Side-chain substitutions in a nanobody against the MPN domain of Bacillus velezensis UPF0758 protein RBAM_025090

A largely helical site on the MPN domain of RBAM_025090 mixes nonpolar side chains with charged ones, so a binder must cover the former without stranding the latter away from water or a partner. All complexes described here are models, and the binding outcomes are computed from them, not measured.

Target sequence: VIRSPEDGAKYVMEDMRFLSQEHFVCLYLNTKNQVIHKRTVFIGSLNSSIVHPREVFKEAFKRSAASFICVHNHPSGDPTPSREDIEVTRRLFECGNLIGIELLDHLVIGDKKFVSLKEKGYL

Starting nanobody: QLQLVESGGGLVQAGGSMRLSCAASGSSSDYTDGWHRQAPGKQRELVAAISDDLSNYDDSVKGRFTISRDNTKNTVYLQMNSLKVEDTAVYYCARFEFSIDGSGLYWGQGTQVTVSS

Here is the predicted structure of the unmutated complex.
């Protein structure tokens, strides 16, 4: 059950903090905030043109998700969000609001640290 | 340039039915369509969305409203049955186009639906 940014980070930290490339992962949630599906959408340097909303939201429809959280790692270990991270987040948030499948947060995973873009006010 | 044009709104008595249409001008290859509404003094809210053959509905309209699409006419519909006074709002058609070089969110001008008792 994901009820806080800390819950989300704990769910993925051990799987993601050691990865040598950026992985962009979506956690799809039901109305009880339980993770019903996890999908790696992209591997490689993140920028706004690479994370395609189509893949994110078609999976959400397929799984009947009520909401989702996106997460990605920084191999450097520094979870400070880039401008591109913020831009991708805003685009996904806008599309999610249009179709009724809300993006709850975007978590940037570093080495035993993370940043929530929602807590930082980017959502 | 994609344009969305809603039609079919108007005055209807409670318990009645109405069908809204949204014609898209222009070519879209990969997209998701939705209907939103905004009642006086309230925020715009989702009514229904459709992607391919999958649809999503707000709980307040589930079982009464049906979203559908005719790809040959590039038109999305909202069939509204068992209308209530609370359904009175401006209804907006929306499309989110998926594209590699930038996704686009497009809104229609809106069509008024008034449900009288």
């Amino acid at each position: 059950v994901i009820r806080s940014p800390e819950d989300g980070a704990k769910y993925v930290m051990e799987d993601m903090r050691f990865l040598s490339q950026e992985h962009f992962v979506c956690l799809y949630l039901n109305t009880k905030n339980q993770v019903i599906h996890k999908r790696t959408v992209f591997i490689g340097s993140l920028n706004s043109s690479i994370v395609h909303p189509r893949e994110v939201f078609k999976e959400a429809f397929k799984r009947s998700a009520a909401s989702f959280i996106c997460v990605h790692n920084h191999p450097s270990g520094d979870p400070t969000p880039s401008r591109e991270d913020i831009e991708v987040t805003r685009r996904l948030f806008e599309c999610g609001n249009l179709i009724g499948i809300e993006l709850l947060d975007h978590l940037v995973i570093g080495d035993k640290k993370f940043v929530s873009l929602k807590e930082k006010g980017y959502l | 340039q994609l344009q969305l044009v809603e039609s079919g709104g108007g005055l209807v008595q409670a318990g009645g039915s109405m069908r809204l249409s949204c014609a898209a001008s222009g070519s879209s290859s990969d997209y998701t369509d939705g209907w939103h509404r905004q009642a006086p003094g309230k925020q715009r809210e989702l009514v229904a969305a459709i992607s391919d053959d999958l649809s999503n509905y707000d709980d307040s309209v589930k079982g009464r409203f049906t979203i559908s699409r005719d790809n040959t006419k590039n038109t999305v519909y909202l069939q509204m049955n068992s209308l209530k006074v609370e359904d009175t709002a401006v209804y907006y058609c929306a499309r989110f186009e998926f594209s590699i070089d930038g996704s686009g969110l497009y809104w229609g001008q809106g069509t008024q639906v008034t449900v009288s008792s």

Numbering is sequential along each chain. Initially, binder His36, Leu46, Ala49, Leu105 and Trp107 gather around target Leu98 and Ile99. Binder Phe96 and Phe98 meet target Pro53, and binder Asp30 pairs with target Arg54 and Lys58. Each mutant is made from and compared with the template, the best design so far. All mutations are in the binder.

With Phe96 to Tyr and Leu105 to Met in CDR3, the nanobody is predicted to bind far more loosely. In the template both positions touch target Leu98, and binder Phe96 also meets target Pro53 and Cys95. The mutant cannot be placed reliably. Burying a hydroxyl may be costly, but the tyrosine is not tested alone.

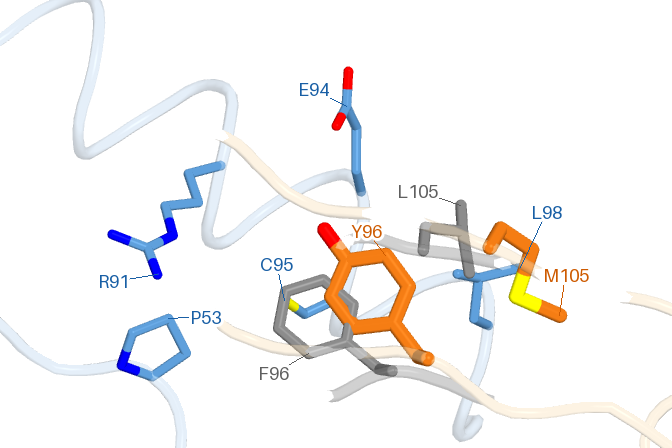
Phe96 to Tyr and Leu105 to Met near target Pro53, Cys95 and Leu98, with old side chains gray, new ones orange and target residues blue. Throughout, dashed lines are the polar contacts of just the one model drawn; the text follows the consensus of the predictions, so the two can differ.

If Ile100 to Pro is introduced in CDR3, predicted binding stays about the same. Isoleucine only grazes target Ser49 and His52, and proline grazes Ser49, so little contact is at stake. The template is retained.

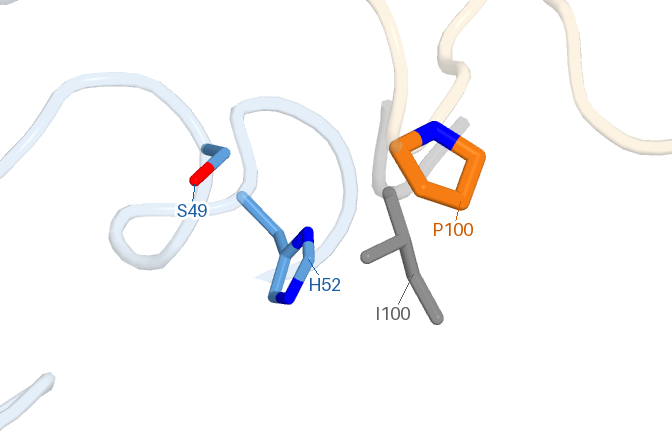
Ile100 to Pro near target Ser49 and His52.

Compared with the template, the mutant carrying Leu54 to Asp in CDR2 and Gly102 to Ser in CDR3 shows a predicted gain in affinity. Aspartate keeps leucine's contact with target Phe61, and serine adds a light touch on target Arg91. Binder Phe98 gains a backbone hydrogen bond to that arginine and binder Phe96 reaches target Glu94, although binder Asp30 loses its packing against target Arg54. CDR3 may be better seated, but neither mutation can be credited alone. Both are carried forward.

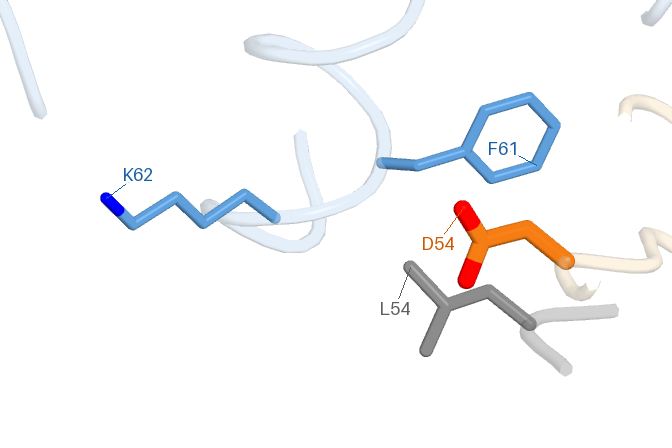
Leu54 to Asp near target Phe61 and Lys62.

For Ile100 to Pro on this new template, the prediction is better binding. The position trades packing against target Ser49 for a glancing contact with target Arg91, while binder Ala49 gains target Leu98 and binder Leu105 gains target Glu94. Proline restricts the backbone, perhaps favoring a loop shape that is useful only after the preceding mutations. It joins the template.

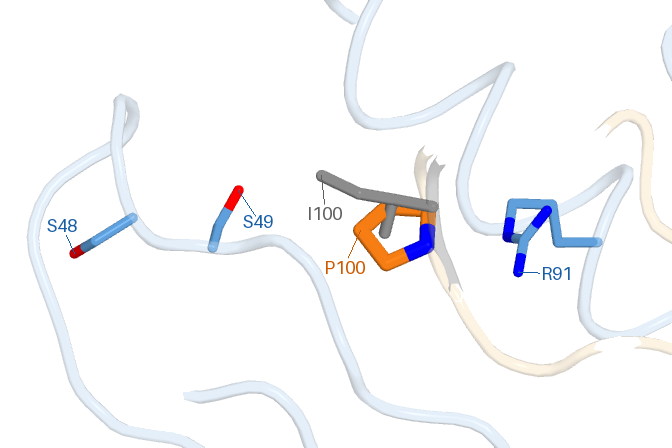
Ile100 to Pro near target Ser48, Ser49 and Arg91.

Under Asp30 to Asn in CDR1 and Ser103 to Arg in CDR3, modeled binding is far worse, and no dependable pose emerges. Asparagine lacks the charge that paired with target Arg54, and arginine puts a bulky cation where serine skimmed target Arg90 and Glu94. Either could be responsible.

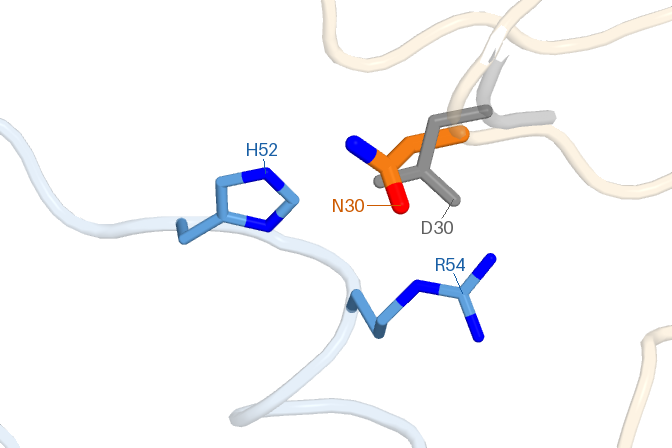
Asp30 to Asn near target His52 and Arg54, with the mutant laid onto the template's pose.

With Ala94 to Lys at the base of CDR3, the nanobody is expected to bind much more loosely. Alanine rests against target Leu98, whereas lysine forms a salt bridge with target Asp15 in a different pose. The original arrangement probably cannot house a long, charged side chain here.

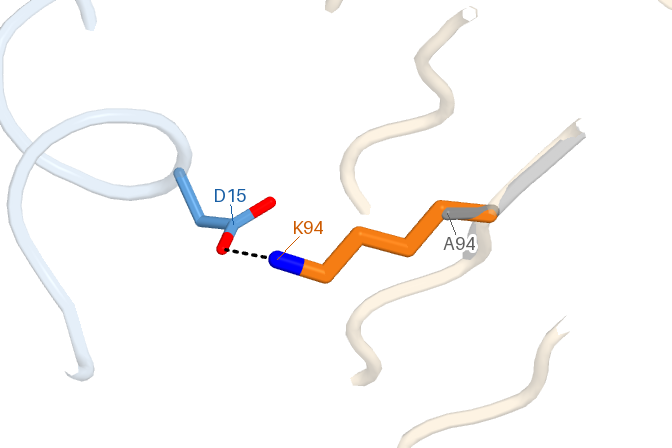
Ala94 to Lys near target Asp15, with the template laid onto the new pose.

If Pro100 to Gln is introduced, predicted binding is impaired. Both residues merely brush target Arg91, but binder Ala49 loses target Leu98. This is consistent with proline acting through loop shape more than direct contact.

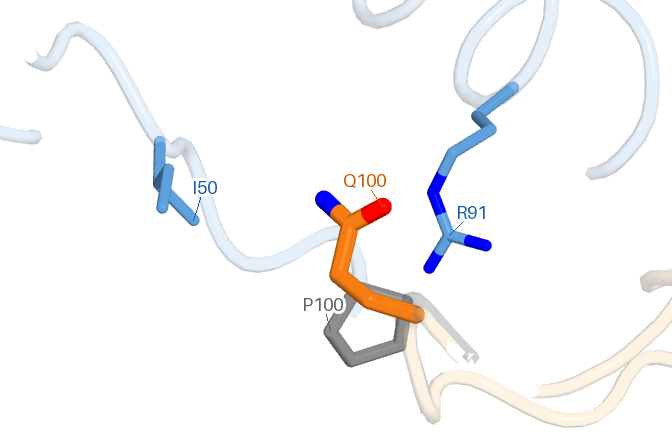
Pro100 to Gln near target Ile50 and Arg91.

Relative to the template, the mutant with Asp52 to Trp in CDR2 and Ala94 to Val shows a large computed loss of affinity. Tryptophan replaces a salt bridge to target Arg54 with packing against that residue and target Phe57. Valine still meets target Leu98, but framework His36 and Leu46 lose their packing on target Leu98 and Ile99, respectively. Lost charge pairing and added bulk are both plausible causes.

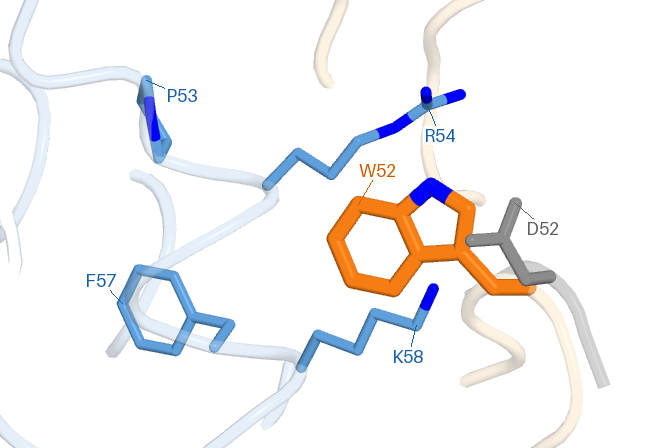
Asp52 to Trp near target Arg54, Phe57 and Lys58.

For Thr32 to Phe in CDR1 and Ser99 to Gln in CDR3, the prediction is worse binding. Phenylalanine keeps threonine's contact with target Ile99 and adds target Arg54, Phe57 and Cys95. However, binder positions 98 and 99 lose their backbone hydrogen bonds to target Arg91, and binder Ala49 and Ala94 lose target Leu98. The new packing apparently does not compensate.

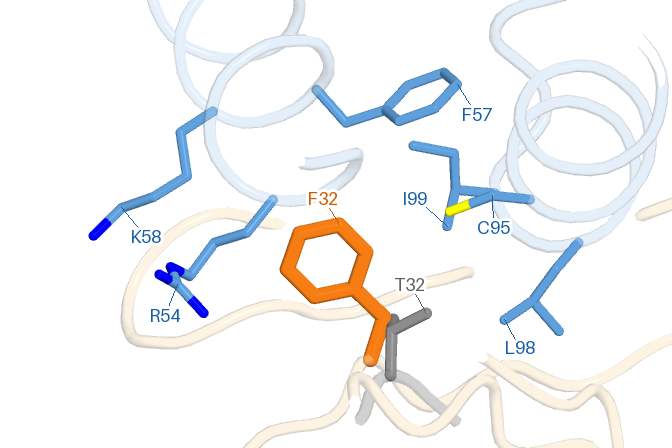
Thr32 to Phe near target Arg54, Phe57, Cys95 and Ile99.

With Ser51 to Leu in CDR2, the nanobody is predicted to bind more tightly. Serine scarcely reaches target Phe61, while leucine lies against target Phe57, Lys58 and Phe61. Binder Asp52 and Asp54 also gain salt bridges to that lysine. Leucine suits the aromatic rings and the lysine's hydrocarbon stem, and may thereby position the charges for pairing. This mutant becomes the template.

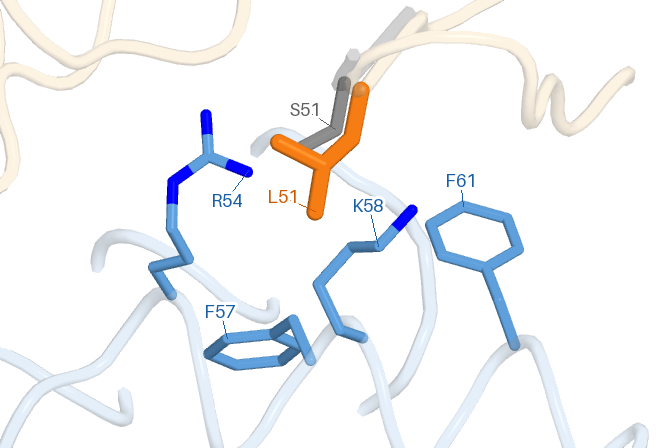
Ser51 to Leu near target Phe57, Lys58 and Phe61.

If Asp30 to Lys and Ala94 to Val are introduced, modeled binding is severely impaired. Lysine still touches target Arg54, but like charges now stand where a salt bridge was. Valine makes only marginal contact with target Leu98, and binder Phe96 shifts from target Pro53 onto that leucine. Repulsion and crowding may both contribute.

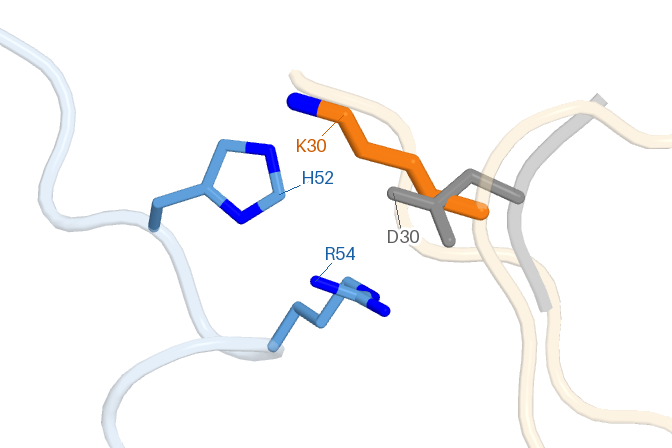
Asp30 to Lys near target His52 and Arg54.

Against the template, the mutant carrying Ala94 to Leu and Ser99 to Trp shows a predicted loss of affinity. Tryptophan reaches target His52 and Pro53, where serine only skimmed target Arg91. Yet leucine engages target Leu98 less than alanine did, binder Thr32 leaves target Ile99, and binder Asp54 loses its salt bridge to target Lys58. The larger side chains may shift the binder on the site.

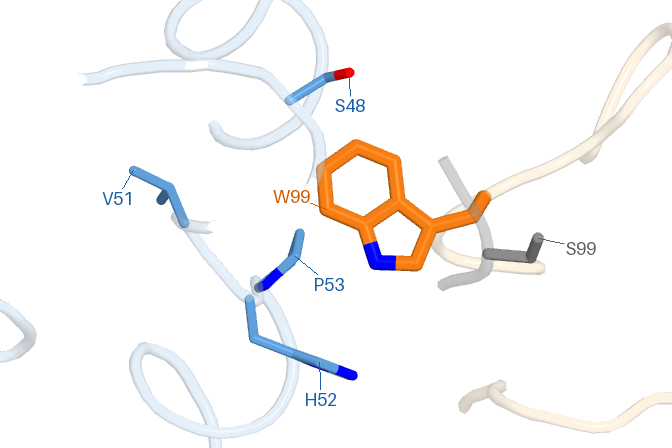
Ser99 to Trp near target His52 and Pro53.

For Phe98 to Trp in CDR3, the computed result is worse binding. The indole keeps target Pro53 and Arg54 and adds target His52 and Cys95, but the backbone hydrogen bond to target Arg91 disappears. Binder Phe96 also loses target Pro53, suggesting that the larger ring unsettles its neighbors.

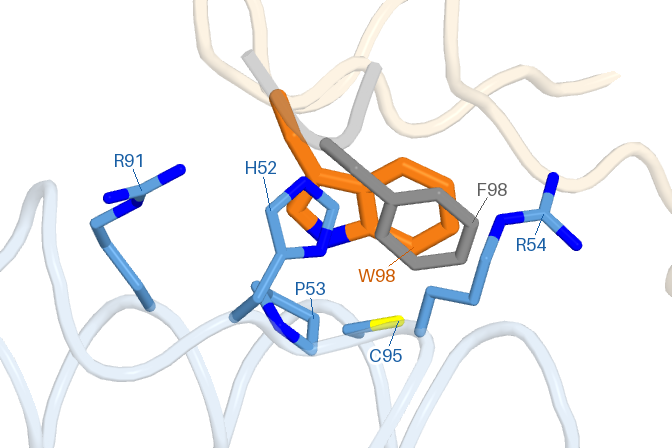
Phe98 to Trp near target His52, Pro53, Arg54, Arg91 and Cys95.

Under Leu105 to Ala, predicted binding is worse. Leucine spans target Glu94 and Leu98, whereas alanine reaches only the glutamate, and binder Ala49 loses target Leu98 as well. A methyl group seems too short to cover this stretch of helix.

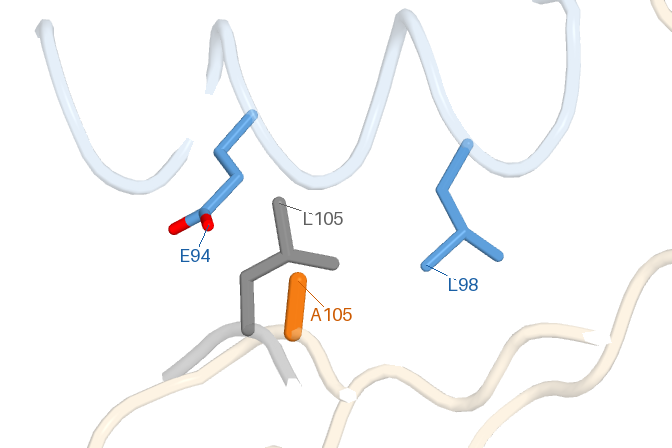
Leu105 to Ala near target Glu94 and Leu98.

With Leu105 to Met, the nanobody is expected to bind about as well as the template. Methionine, also long and nonpolar, preserves contact with target Glu94 and Leu98. This casts suspicion on the tyrosine in the first mutant, although the template has since changed. Leucine is retained.

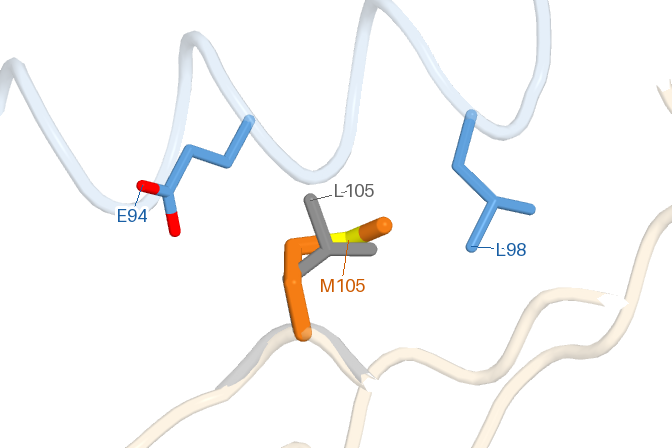
Leu105 to Met near target Glu94 and Leu98.

If Asn56 to Gly is introduced in CDR2, computed binding is impaired. Asparagine lies against target Phe61 and hydrogen bonds to the backbone of target Ile99. Glycine loses the bond and most of the packing, which probably explains the decline.

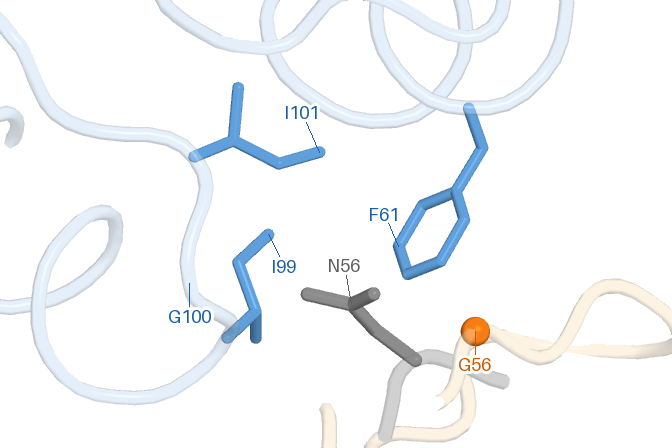
Asn56 to Gly near target Phe61 and Ile99.

Compared with the template, the Phe96 to Val mutant shows a large predicted loss of affinity. The ring contacts target Pro53, Arg91, Glu94 and Cys95, while valine meets only target Cys95 and Leu98. The backbone hydrogen bond from binder Phe98 to target Arg91 is also lost. Valine appears too small to bridge these separate helical segments.

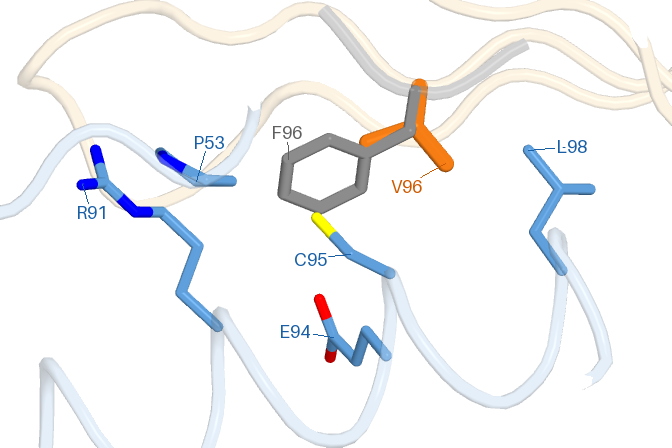
Phe96 to Val near target Pro53, Arg91, Glu94, Cys95 and Leu98.

For Asp54 to Gly together with Phe98 to Trp, the prediction is far worse binding. Glycine gives up the salt bridge to target Lys58 and hardly reaches target Phe61, and binder Asp52 loses its bridge to the same lysine. Tryptophan contacts target Val51, His52, Pro53 and Arg91 without the backbone hydrogen bond. Since tryptophan alone costs less, the glycine probably adds to the loss.

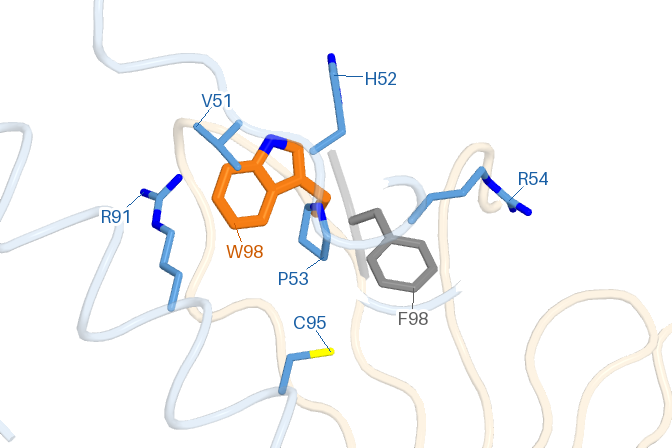
Phe98 to Trp near target Val51, His52, Pro53 and Arg91.

Under Leu105 to Lys, modeled binding is worse. Like leucine, lysine contacts target Glu94 and Leu98, and it gains no salt bridge, while binder Ala49 loses target Leu98. The contacts explain little, though a charge beside this nonpolar patch may be unfavorable.

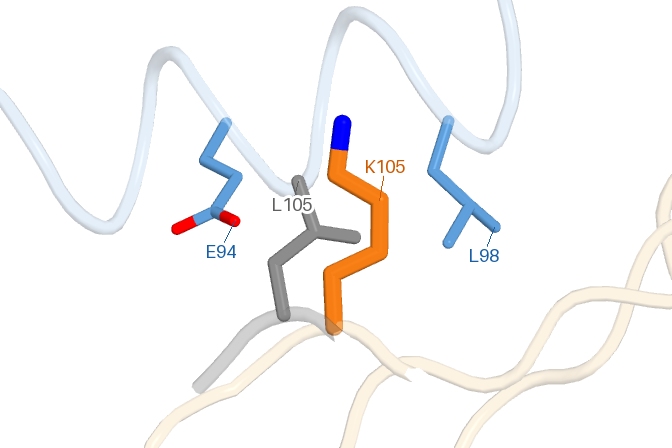
Leu105 to Lys near target Glu94 and Leu98.

The best design overall carries Ser51 to Leu, Leu54 to Asp, Ile100 to Pro and Gly102 to Ser. It is predicted to bind far better than the starting nanobody, and its interface is modeled with confidence.

Final nanobody: QLQLVESGGGLVQAGGSMRLSCAASGSSSDYTDGWHRQAPGKQRELVAAILDDDSNYDDSVKGRFTISRDNTKNTVYLQMNSLKVEDTAVYYCARFEFSPDSSGLYWGQGTQVTVSS

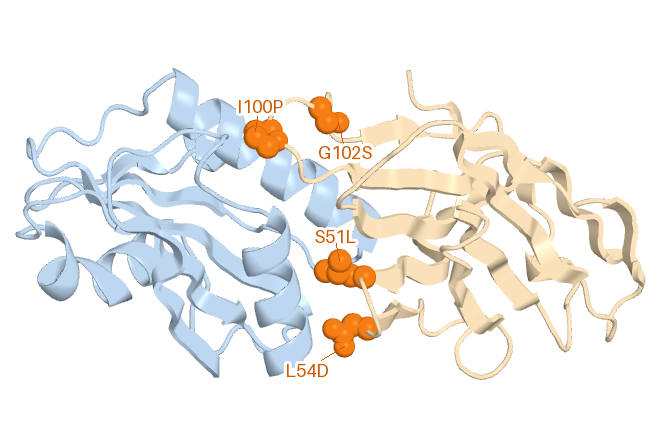
The final complex, with the target pale blue, the binder pale orange and side chains that differ from the start as orange spheres.

The predictions favor closely fitted nonpolar contacts bordered by acidic side chains. On the binder, this means phenylalanines at 96 and 98 between target Pro53 and Arg91, leucine at 51 against target Phe57 and Phe61, and leucine or methionine at 105 over target Glu94 and Leu98. Binder Thr32, His36, Leu46, Ala49 and a small Ala94 surround target Leu98 and Ile99, whose backbone takes hydrogen bonds from binder His36 and Asn56. Binder aspartates at 30, 52 and 54 complement target Arg54 and Lys58, and proline at 100 helps once binder Asp54 and Ser102 are present.

The predictions disfavor a larger ring at binder position 98, a smaller side chain at 56, 96 or 105, and lysine at 94 or 105. Removing the aspartates or adding bulk at 32, 94 or 99 also looks unfavorable, although that evidence comes mostly from paired mutations. Extra contact is generally not favored when it costs the salt bridges, the backbone hydrogen bond to target Arg91 or the fit around target Leu98.